Client: The target is a DUF3775 domain-containing protein from Roseobacter, and the binder is a nanobody. Residues are numbered sequentially along each chain as shown.

Target sequence: MLEISTRKIARVILLTREYGPDSVNLSDYISGLNDDEKASLVALMWVGRDSFDVSELEYAKEEARREASAPTENYLSGIPGLAEHLENGLDLLGIDVTDVEDNL

Starting binder sequence: QVQLQESGGGLVQAGGSLRLSCTASGRISIINLVGWFRQAPGKEREFVATVTWFAGNTDYADSVKGRFTISRDNAKNTVYLQMNSLKPEDTAVYYCAALHIYARNLGEEYDYWGQGTQVTVSS

The two are predicted to dock like this:
């Protein structure tokens, strides 16, 4: 399961859309997440861009932890369509987008 | 590091079929996409088909849609390209290639390449 709250995911999506994926605002926010949250965020993006099936989420999280050779914020800032991938991942996991919007 | 080995190429008559195989070895966990590319003499290498290694999602070049099918058997670490209704224009060296899971853009240059297998379609 995701080890990051839907509120934090929604914050990443919002920051990406408001400031761009390569912004200091986004990278500062991501850099403050713990390692489990960062791994979940990367894995969610990979599921959302169809690199992993939803059933492979735990395997994807483990791969994201193991391959932390670059800071997560630097990796994700270079991903075209990051917000779209995160939203697609939430949809594939059956997480209600309405709930994600409640406290932004 | 990932190594890719193609097989199944050969000579076939127009209208015929061939099945190419691409077997992966090494660090399988780092593969994102596996694709087939082809290069005819004097032409640029062109995209043929891809499949996402884990999710199984496929994509095809317009020139092969309806004739070629890409599939995977992850138990065998193998991707197949079933080529039906072959035309002389399909004559090329076919390359298997794999994209690293940490690639930022799925349209990037692929990281790992096989040696290629010749497909020749006679008229």
């Amino acid at each position: 399961m995701l080890e990051i709250s839907t509120r934090k995911i929604a914050r990443v999506i919002l920051l990406t859309r408001e400031y761009g994926p390569d912004s200091v605002n986004l990278s500062d926010y991501i850099s403050g997440l713990n390692d489990d949250e960062k791994a979940s965020l990367v894995a969610l993006m990979w599921v959302g861009r169809d690199s992993f099936d939803v059933s492979e989420l735990e395997y994807a999280k483990e791969e994201a932890r193991r391959e932390a050779s670059a800071p997560t914020e630097n990796y994700l800032s270079g991903i075209p369509g990051l917000a779209e991938h995160l939203e697609n991942g939430l949809d594939l996991l059956g997480i209600d987008v309405t709930d994600v919007e409640d406290n932004l | 590091q990932v190594q890719l080995q193609e097989s199944g190429g050969g000579l076939v008559q127009a209208g015929g079929s061939l099945r190419l195989s691409c077997t992966a070895s090494g660090r399988i966990s780092i593969i994102n996409l596996v694709g087939w590319f082809r290069q005819a003499p004097g032409k640029e290498r062109e995209f043929v088909a891809t499949v996402t290694w884990f999710a199984g999602n496929t994509d095809y070049a317009d020139s092969v849609k309806g004739r070629f099918t890409i599939s995977r058997d992850n138990a065998k670490n193998t991707v197949y390209l079933q080529m039906n209704s072959l035309k002389p224009e399909d004559t090329a060296v076919y390359y298997c290639a794999a994209l690293h899971i940490y690639a930022r853009n799925l349209g990037e240059e692929y990281d790992y390449w096989g040696q290629g297998t010749q497909v020749t379609v006679s008229s």

How does the starting design sit?

Consultant: Everything here about structure and binding is computed; none of it is measured. In the model, all three binder loops touch the target. In CDR1, R27 forms a salt bridge with the target's E67 but lies near its like-charged R66, while S29 hydrogen-bonds to R66 and N32 to S51. In CDR2, F54 rests against the target's F52, E56 and Y59, with A55 beside F52 and D53. CDR3 reaches furthest: I101 meets W46 and F52, Y102 meets W46, E67 and Y75, R104 lies along Y75, G78 and I79, and L106 covers R49.

Client: Take F54Y first. F54 touches target F52, E56 and Y59. What does a hydroxyl on that ring do?

Consultant: Predicted binding is stronger, so F54Y becomes the current lead. Y54 keeps all three neighbors, and binder Y102 now also reaches target V42 and A64. The gain may come from a polar group suiting a site that mixes aromatic and charged residues.

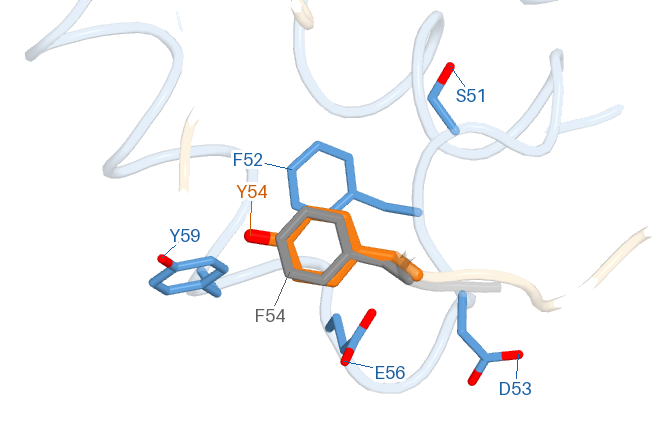
F54Y beside target residues F52, E56 and Y59, with the old side chain in gray, the new one in orange and the target in blue. In every panel, a dashed line is a polar contact in that particular model; the text counts only contacts that most of the models share.

Client: The next mutant combines R27N, T52Y, N105Y and L106R. R27 has its salt bridge with target E67, T52 sits at the edge of D50, N105 grazes P80, and L106 covers R49.

Consultant: It ranks far lower in the predictions, and the current lead stays. The modelled complex is too uncertain to show what the new residues touch. L106R puts a positive charge where the leucine met R49, so repulsion may contribute, but four substitutions moved together.

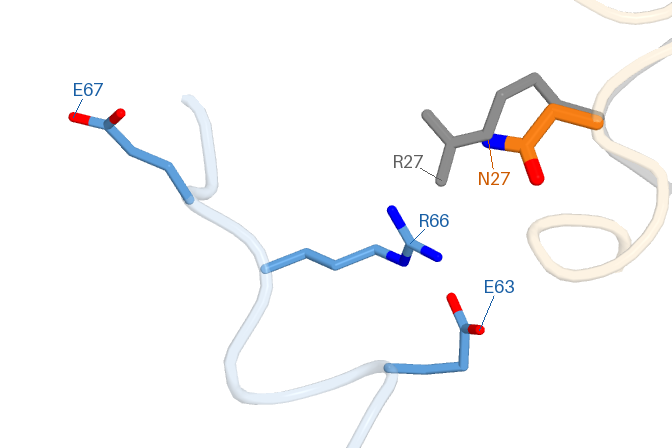
R27N near target residues E63, R66 and E67.

Client: What about T52I alone, at that same edge of D50?

Consultant: Predicted binding is essentially unchanged, and the lead stays as it was. I52 lies against target D50 and S51, and S29 gains a hydrogen bond to E63, but Y102 loses touch with V42, A64 and A68. Gains and losses probably offset each other.

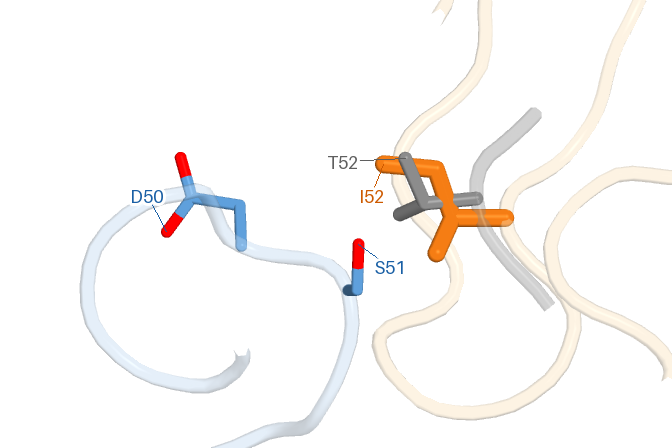
T52I beside target residues D50 and S51.

Client: Now T52V, Y54F, N57L and Y102V together. N57 rests on target D50. Y102 spans V42, W46, A64, E67, A68 and Y75, and its side chain hydrogen-bonds to the backbone of A64.

Consultant: This mutant is predicted to bind far more weakly and is dropped. No contacts can be read reliably from its model. Valine is much smaller than tyrosine and has no ring, so Y102V is a plausible contributor, though not an isolated one.

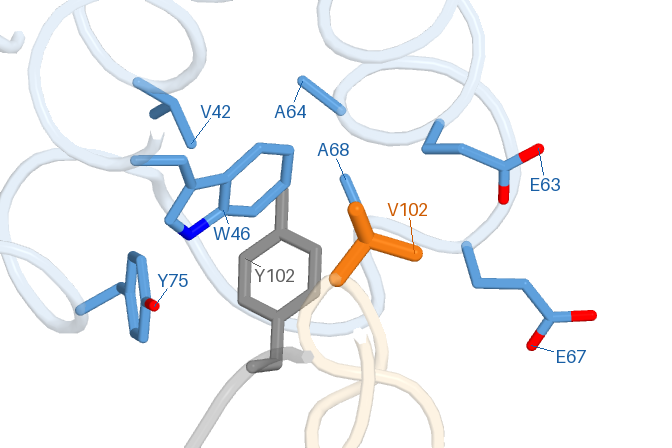
Y102V among target residues V42, W46, E67 and Y75.

Client: A103F is a single substitution. A103 offers its backbone to target R49 in a hydrogen bond. Is there room for a ring?

Consultant: Apparently not: predicted binding is far weaker, and the lead is kept. The model no longer gives a dependable placement for F103. Since nothing else changed, the likely reason is that phenylalanine is too bulky for this spot.

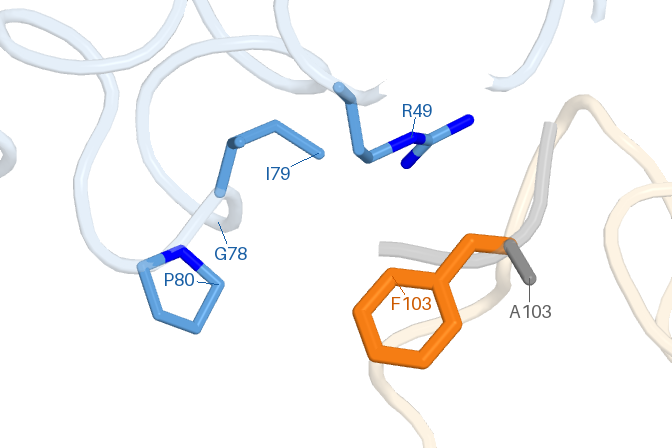
A103F near target residues R49, G78, I79 and P80.

Client: And S29T, N32Y, N57F and Y102S? S29 is on the fringe of target Y59, E63 and R66, N32 hydrogen-bonds to S51, N57 rests on D50, and Y102 has its broad contact.

Consultant: The mutant ranks lower, so the lead stands. T29 hydrogen-bonds to target E63, Y32 shifts to R49, and F57 hardly meets D50. S102 retains only a backbone hydrogen bond to Y75. R27 gains a salt bridge with E63, but L106 leaves R49. Serine's small size may explain the lost surface at 102, yet the blame cannot be divided.

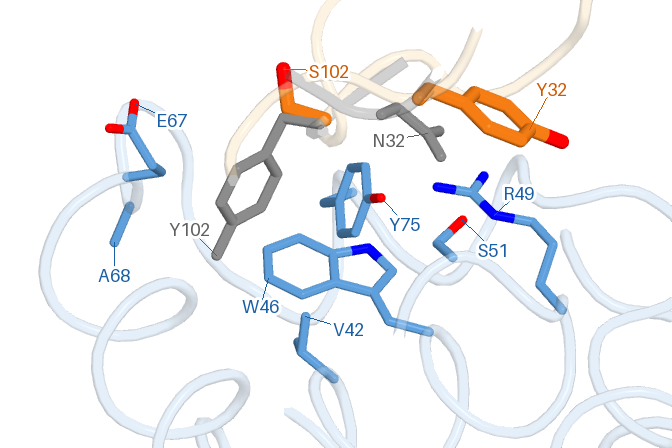
Y102S and N32Y near target residues W46, R49, S51 and Y75.

Client: Try N57S by itself, where N57 rests against target D50.

Consultant: There is no real change in predicted binding, and the lead remains. S57 hydrogen-bonds to D50, while Y102 loses V42. A small polar residue seems to serve this acidic neighbor about as well as asparagine.

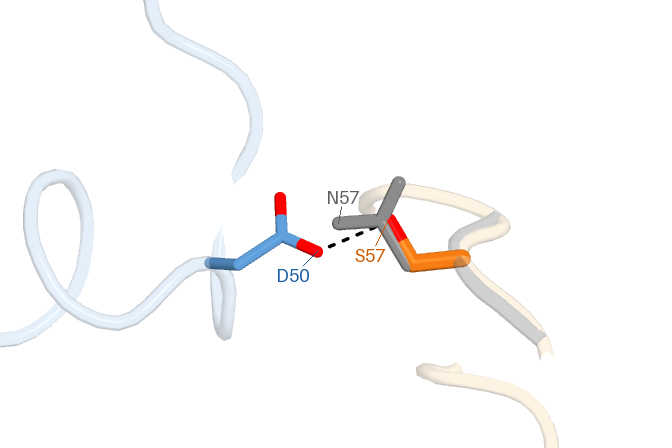
N57S beside target residue D50.

Client: Y102F removes only the hydroxyl, and with it the hydrogen bond to the backbone of target A64. Does that matter?

Consultant: Hardly: the mutant is predicted to bind about equally well, so the lead is not replaced. F102 still covers W46, A64, E67, A68 and Y75, losing only V42. The ring probably matters more here than the hydroxyl.

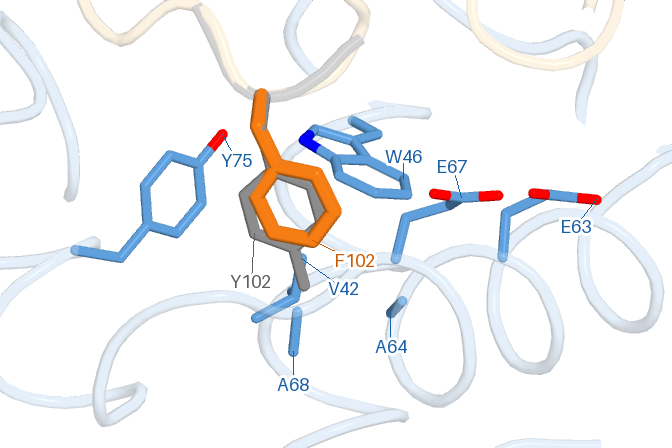
Y102F among target residues W46, A64, E67, A68 and Y75.

Client: Next come T52S, Y102P, R104P and L106I. R104 lies on target Y75, G78 and I79, and its side chain hydrogen-bonds to the backbone of N74 and Y75. T52, Y102 and L106 are as in the lead.

Consultant: Predicted binding is far weaker, and the lead holds. The model is too unsure to assign new contacts. Two prolines restrict the CDR3 backbone, which may disturb the loop, but their effect is not separated from the other changes.

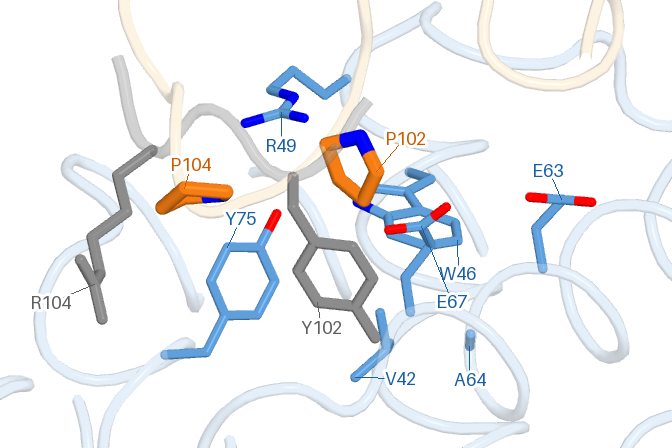
Y102P and R104P near target residues W46, E67 and Y75.

Client: Then R27H, S29F, T52Y and Y102I: the E67 salt bridge, the fringe of E63 and R66, the edge of D50, and the broad tyrosine contact all change.

Consultant: This one ranks lower and is set aside. Its contacts cannot be trusted either. Isoleucine is greasy but not aromatic, so losing the ring at 102 may hurt; the mixture does not prove it.

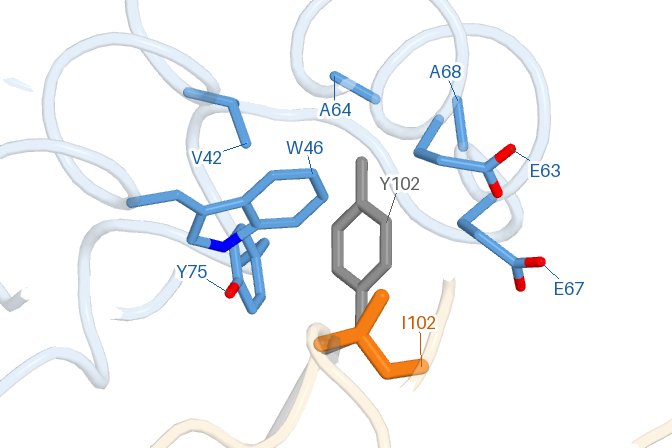
Y102I among target residues V42, W46, E67 and Y75.

Client: T52I returns with A103S and R104L. A103 has its backbone bond to target R49, and R104 its contacts along Y75, G78 and I79.

Consultant: Predicted binding is weaker, and the lead is unchanged. I52 rests on D50 and S51, S103 makes backbone hydrogen bonds to R49 and Y75, and L104 keeps Y75 and G78 but not I79. T52I alone was neutral, so the drop comes from the other two or from the combination. The contacts do not settle which.

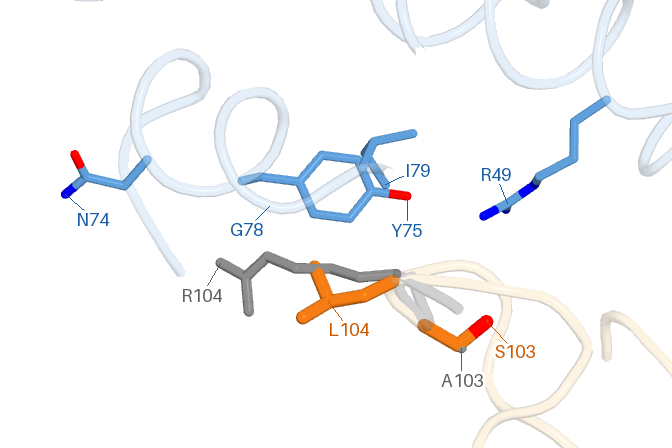
R104L and A103S near target residues R49, Y75, G78 and I79.

Client: What if R104L comes with I28T, N57S and Y102W? I28 has no steady target contact; N57, Y102 and R104 touch what they did before.

Consultant: The mutant is predicted to bind more tightly, and all four substitutions enter the current lead. W102 keeps the tyrosine's neighbors, and its side chain hydrogen-bonds to the backbone of target E67 instead of A64. L104 stays on Y75, G78 and I79, S57 hydrogen-bonds to D50, and T28 touches nothing steadily. Tryptophan's large aromatic surface may help, but the gain belongs to the set.

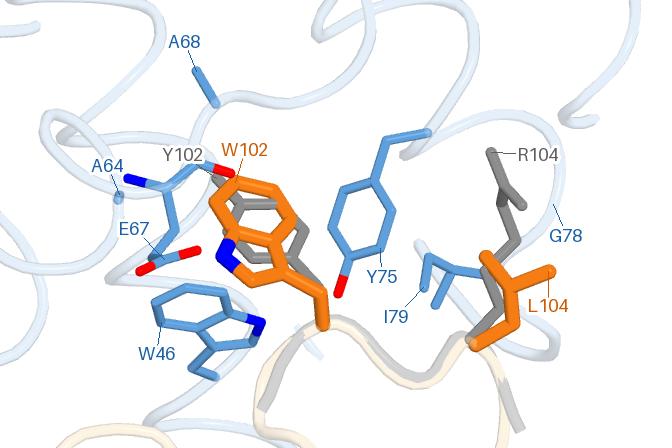
Y102W and R104L near target residues W46, E67, Y75, G78 and I79.

Client: From there, R27G, I30T, I101V and L106S. R27 pairs with target E67, I30 lies against E67, I101 meets W46 and F52 with a backbone hydrogen bond to R49, and L106 covers R49.

Consultant: It ranks lower, and the lead stays. G27 and S106 lose steady contact, and T30 only grazes E63. V101 holds W46, F52 and its backbone bond to R49, and W102 gains a hydrogen bond to E63. The smaller side chains at 27 and 106 probably leave too little contact, though neither is tested alone.

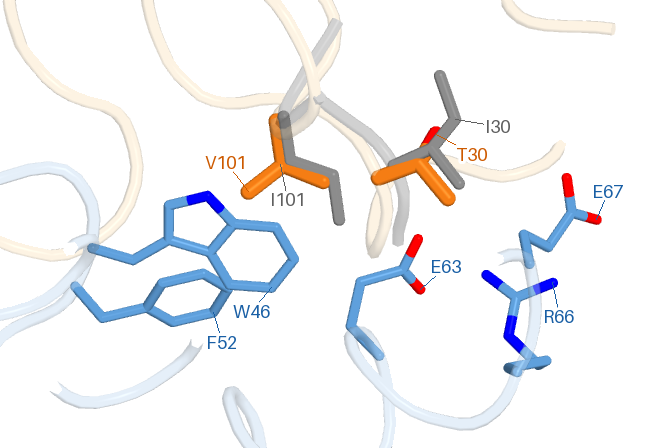
I101V and I30T near target residues W46, F52, E63 and E67.

Client: Now T52I, A103S, N105S and L106F. T52 is at the edge of D50, A103 bonds to R49 through its backbone, N105 grazes R49 and P80, and L106 covers R49.

Consultant: Predicted binding is far stronger, and this mutant becomes the current lead with all four substitutions. F106 stays on R49, I52 rests on S51, S103 makes backbone hydrogen bonds to R49 and Y75, and S105 still only grazes the target. I30 lets go of E67. A flat aromatic ring often suits an arginine, so F106 may contribute, but no single change can claim the gain.

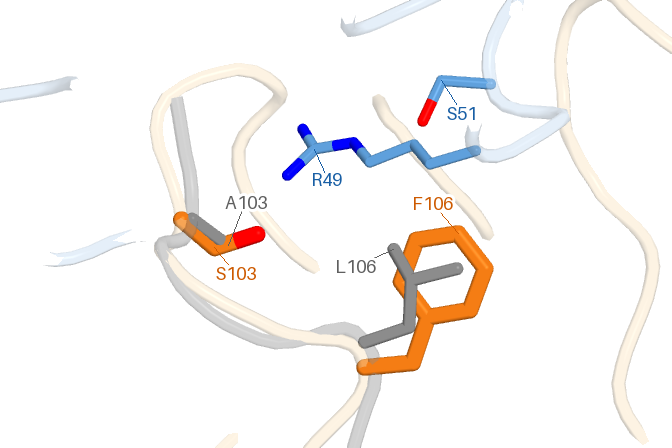
A103S and L106F near target residues R49 and S51.

Client: Would a larger ring do more? F106W changes only the residue covering R49.

Consultant: No, it is predicted to bind far more weakly, so F106 stays. W106 touches both R49 and S51, yet S103 loses its backbone hydrogen bond to Y75. The extra bulk may disturb the neighboring loop; the direct contacts alone do not explain so large a drop.

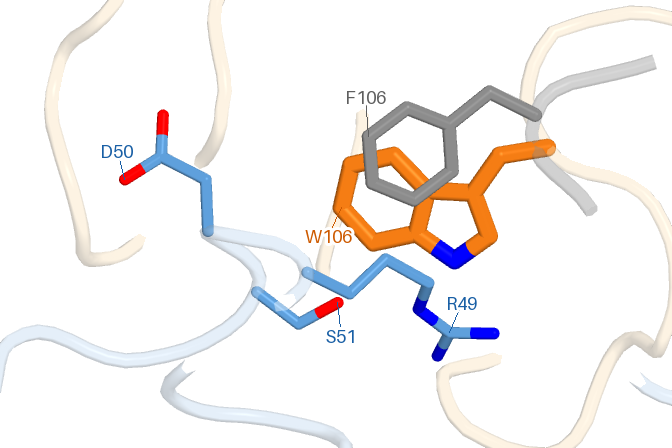
F106W near target residues R49, D50 and S51.

Client: Consider S29D, G107D and D111S. S29 is at the fringe of target E63 and R66; G107 and D111 have no steady contact.

Consultant: This mutant ranks higher, and its three substitutions join the current lead. D29 forms a salt bridge with R66, though it also lies against like-charged E63. Positions 107 and 111 still touch nothing steadily. Opposite charge at R66 is the visible candidate, but the three are not separated.

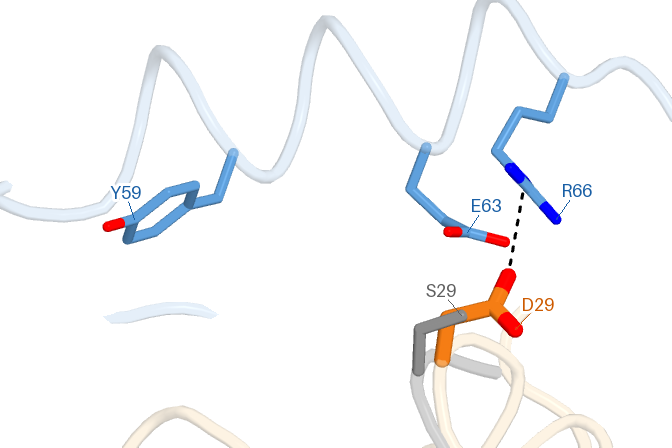
S29D near target residues Y59, E63 and R66.

Client: Do close relatives work: R27K, D29E and I101V? R27 now sits near like-charged R66, D29 pairs with R66 against E63, and I101 meets W46 and F52 while its backbone bonds to R49.

Consultant: Predicted binding is far weaker, and the lead is retained. K27 forms a salt bridge with E67, E29 keeps the one with R66, and V101 keeps its contacts and adds E63. However, F106 leaves R49, and S103 loses its backbone bond to Y75. Charge pairing survives, so the loss may lie in these CDR3 shifts.

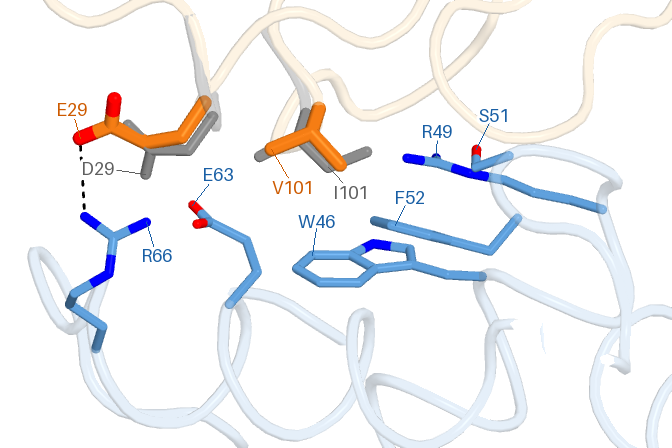
I101V and D29E near target residues W46, F52, E63 and R66.

Client: And Y54R, where Y54 rests on target F52, close to acidic E56?

Consultant: It is predicted to bind far more weakly, and Y54 stays. R54 touches F52 and E56 and forms a salt bridge with E56, but D29 loses E63, I52 loses S51, and A55 loses F52. One new charge pair probably does not repay what the neighbors give up.

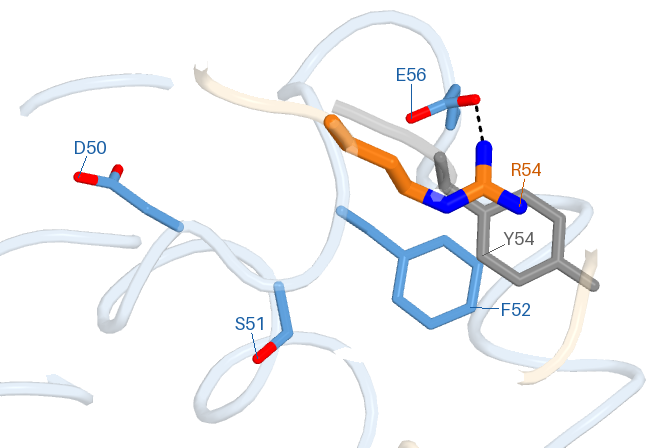
Y54R near target residues F52 and E56.

Client: Which design finishes best?

Consultant: The lead carrying S29D, G107D and D111S on top of the earlier accepted substitutions. Its predicted binding is far stronger than the starting design's, and its modelled interface is confident.

Final binder sequence: QVQLQESGGGLVQAGGSLRLSCTASGRTDIINLVGWFRQAPGKEREFVATVIWYAGSTDYADSVKGRFTISRDNAKNTVYLQMNSLKPEDTAVYYCAALHIWSLSFDEEYSYWGQGTQVTVSS

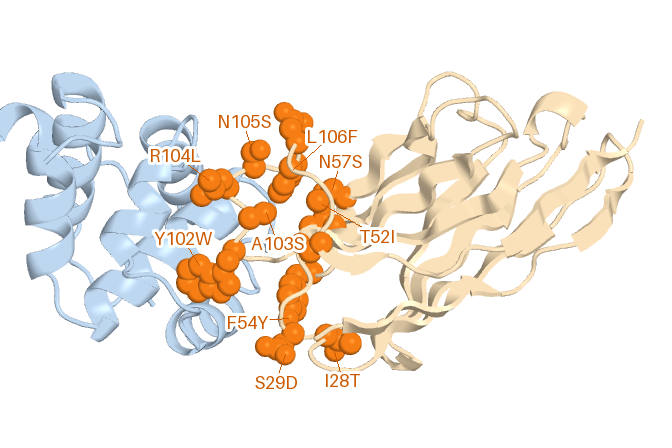
The whole final complex, with the target in pale blue, the binder in pale orange and the side chains that differ from the start as orange spheres.

Client: So what does this target want from a binder?

Consultant: The predictions favor a CDR3 that covers the target's W46, R49 and Y75. Position 102 wants a broad aromatic: tyrosine and phenylalanine are nearly equal, and tryptophan belongs to a winning set, while valine, serine, proline and isoleucine appear only in losing sets. Keep 101 greasy; isoleucine is the safe choice, since valine is untested alone. Keep 103 small, as alanine or serine, because phenylalanine fails by itself. Leucine at 104 can cover Y75, G78 and I79, though its record is mixed. At 106, phenylalanine suits R49 and tryptophan does not.

In CDR2, favor tyrosine at 54 against F52 and avoid arginine. Position 57 accepts small polar residues beside D50, and 52 tolerates threonine or isoleucine. In CDR1, N32 can hydrogen-bond to S51, and aspartate at 29 can pair with R66, although its benefit is not isolated. Arginine at 27 is the cautious choice, as its replacements appear only in losing mixtures. Above all, a new contact or salt bridge is not enough if it costs the neighboring ones.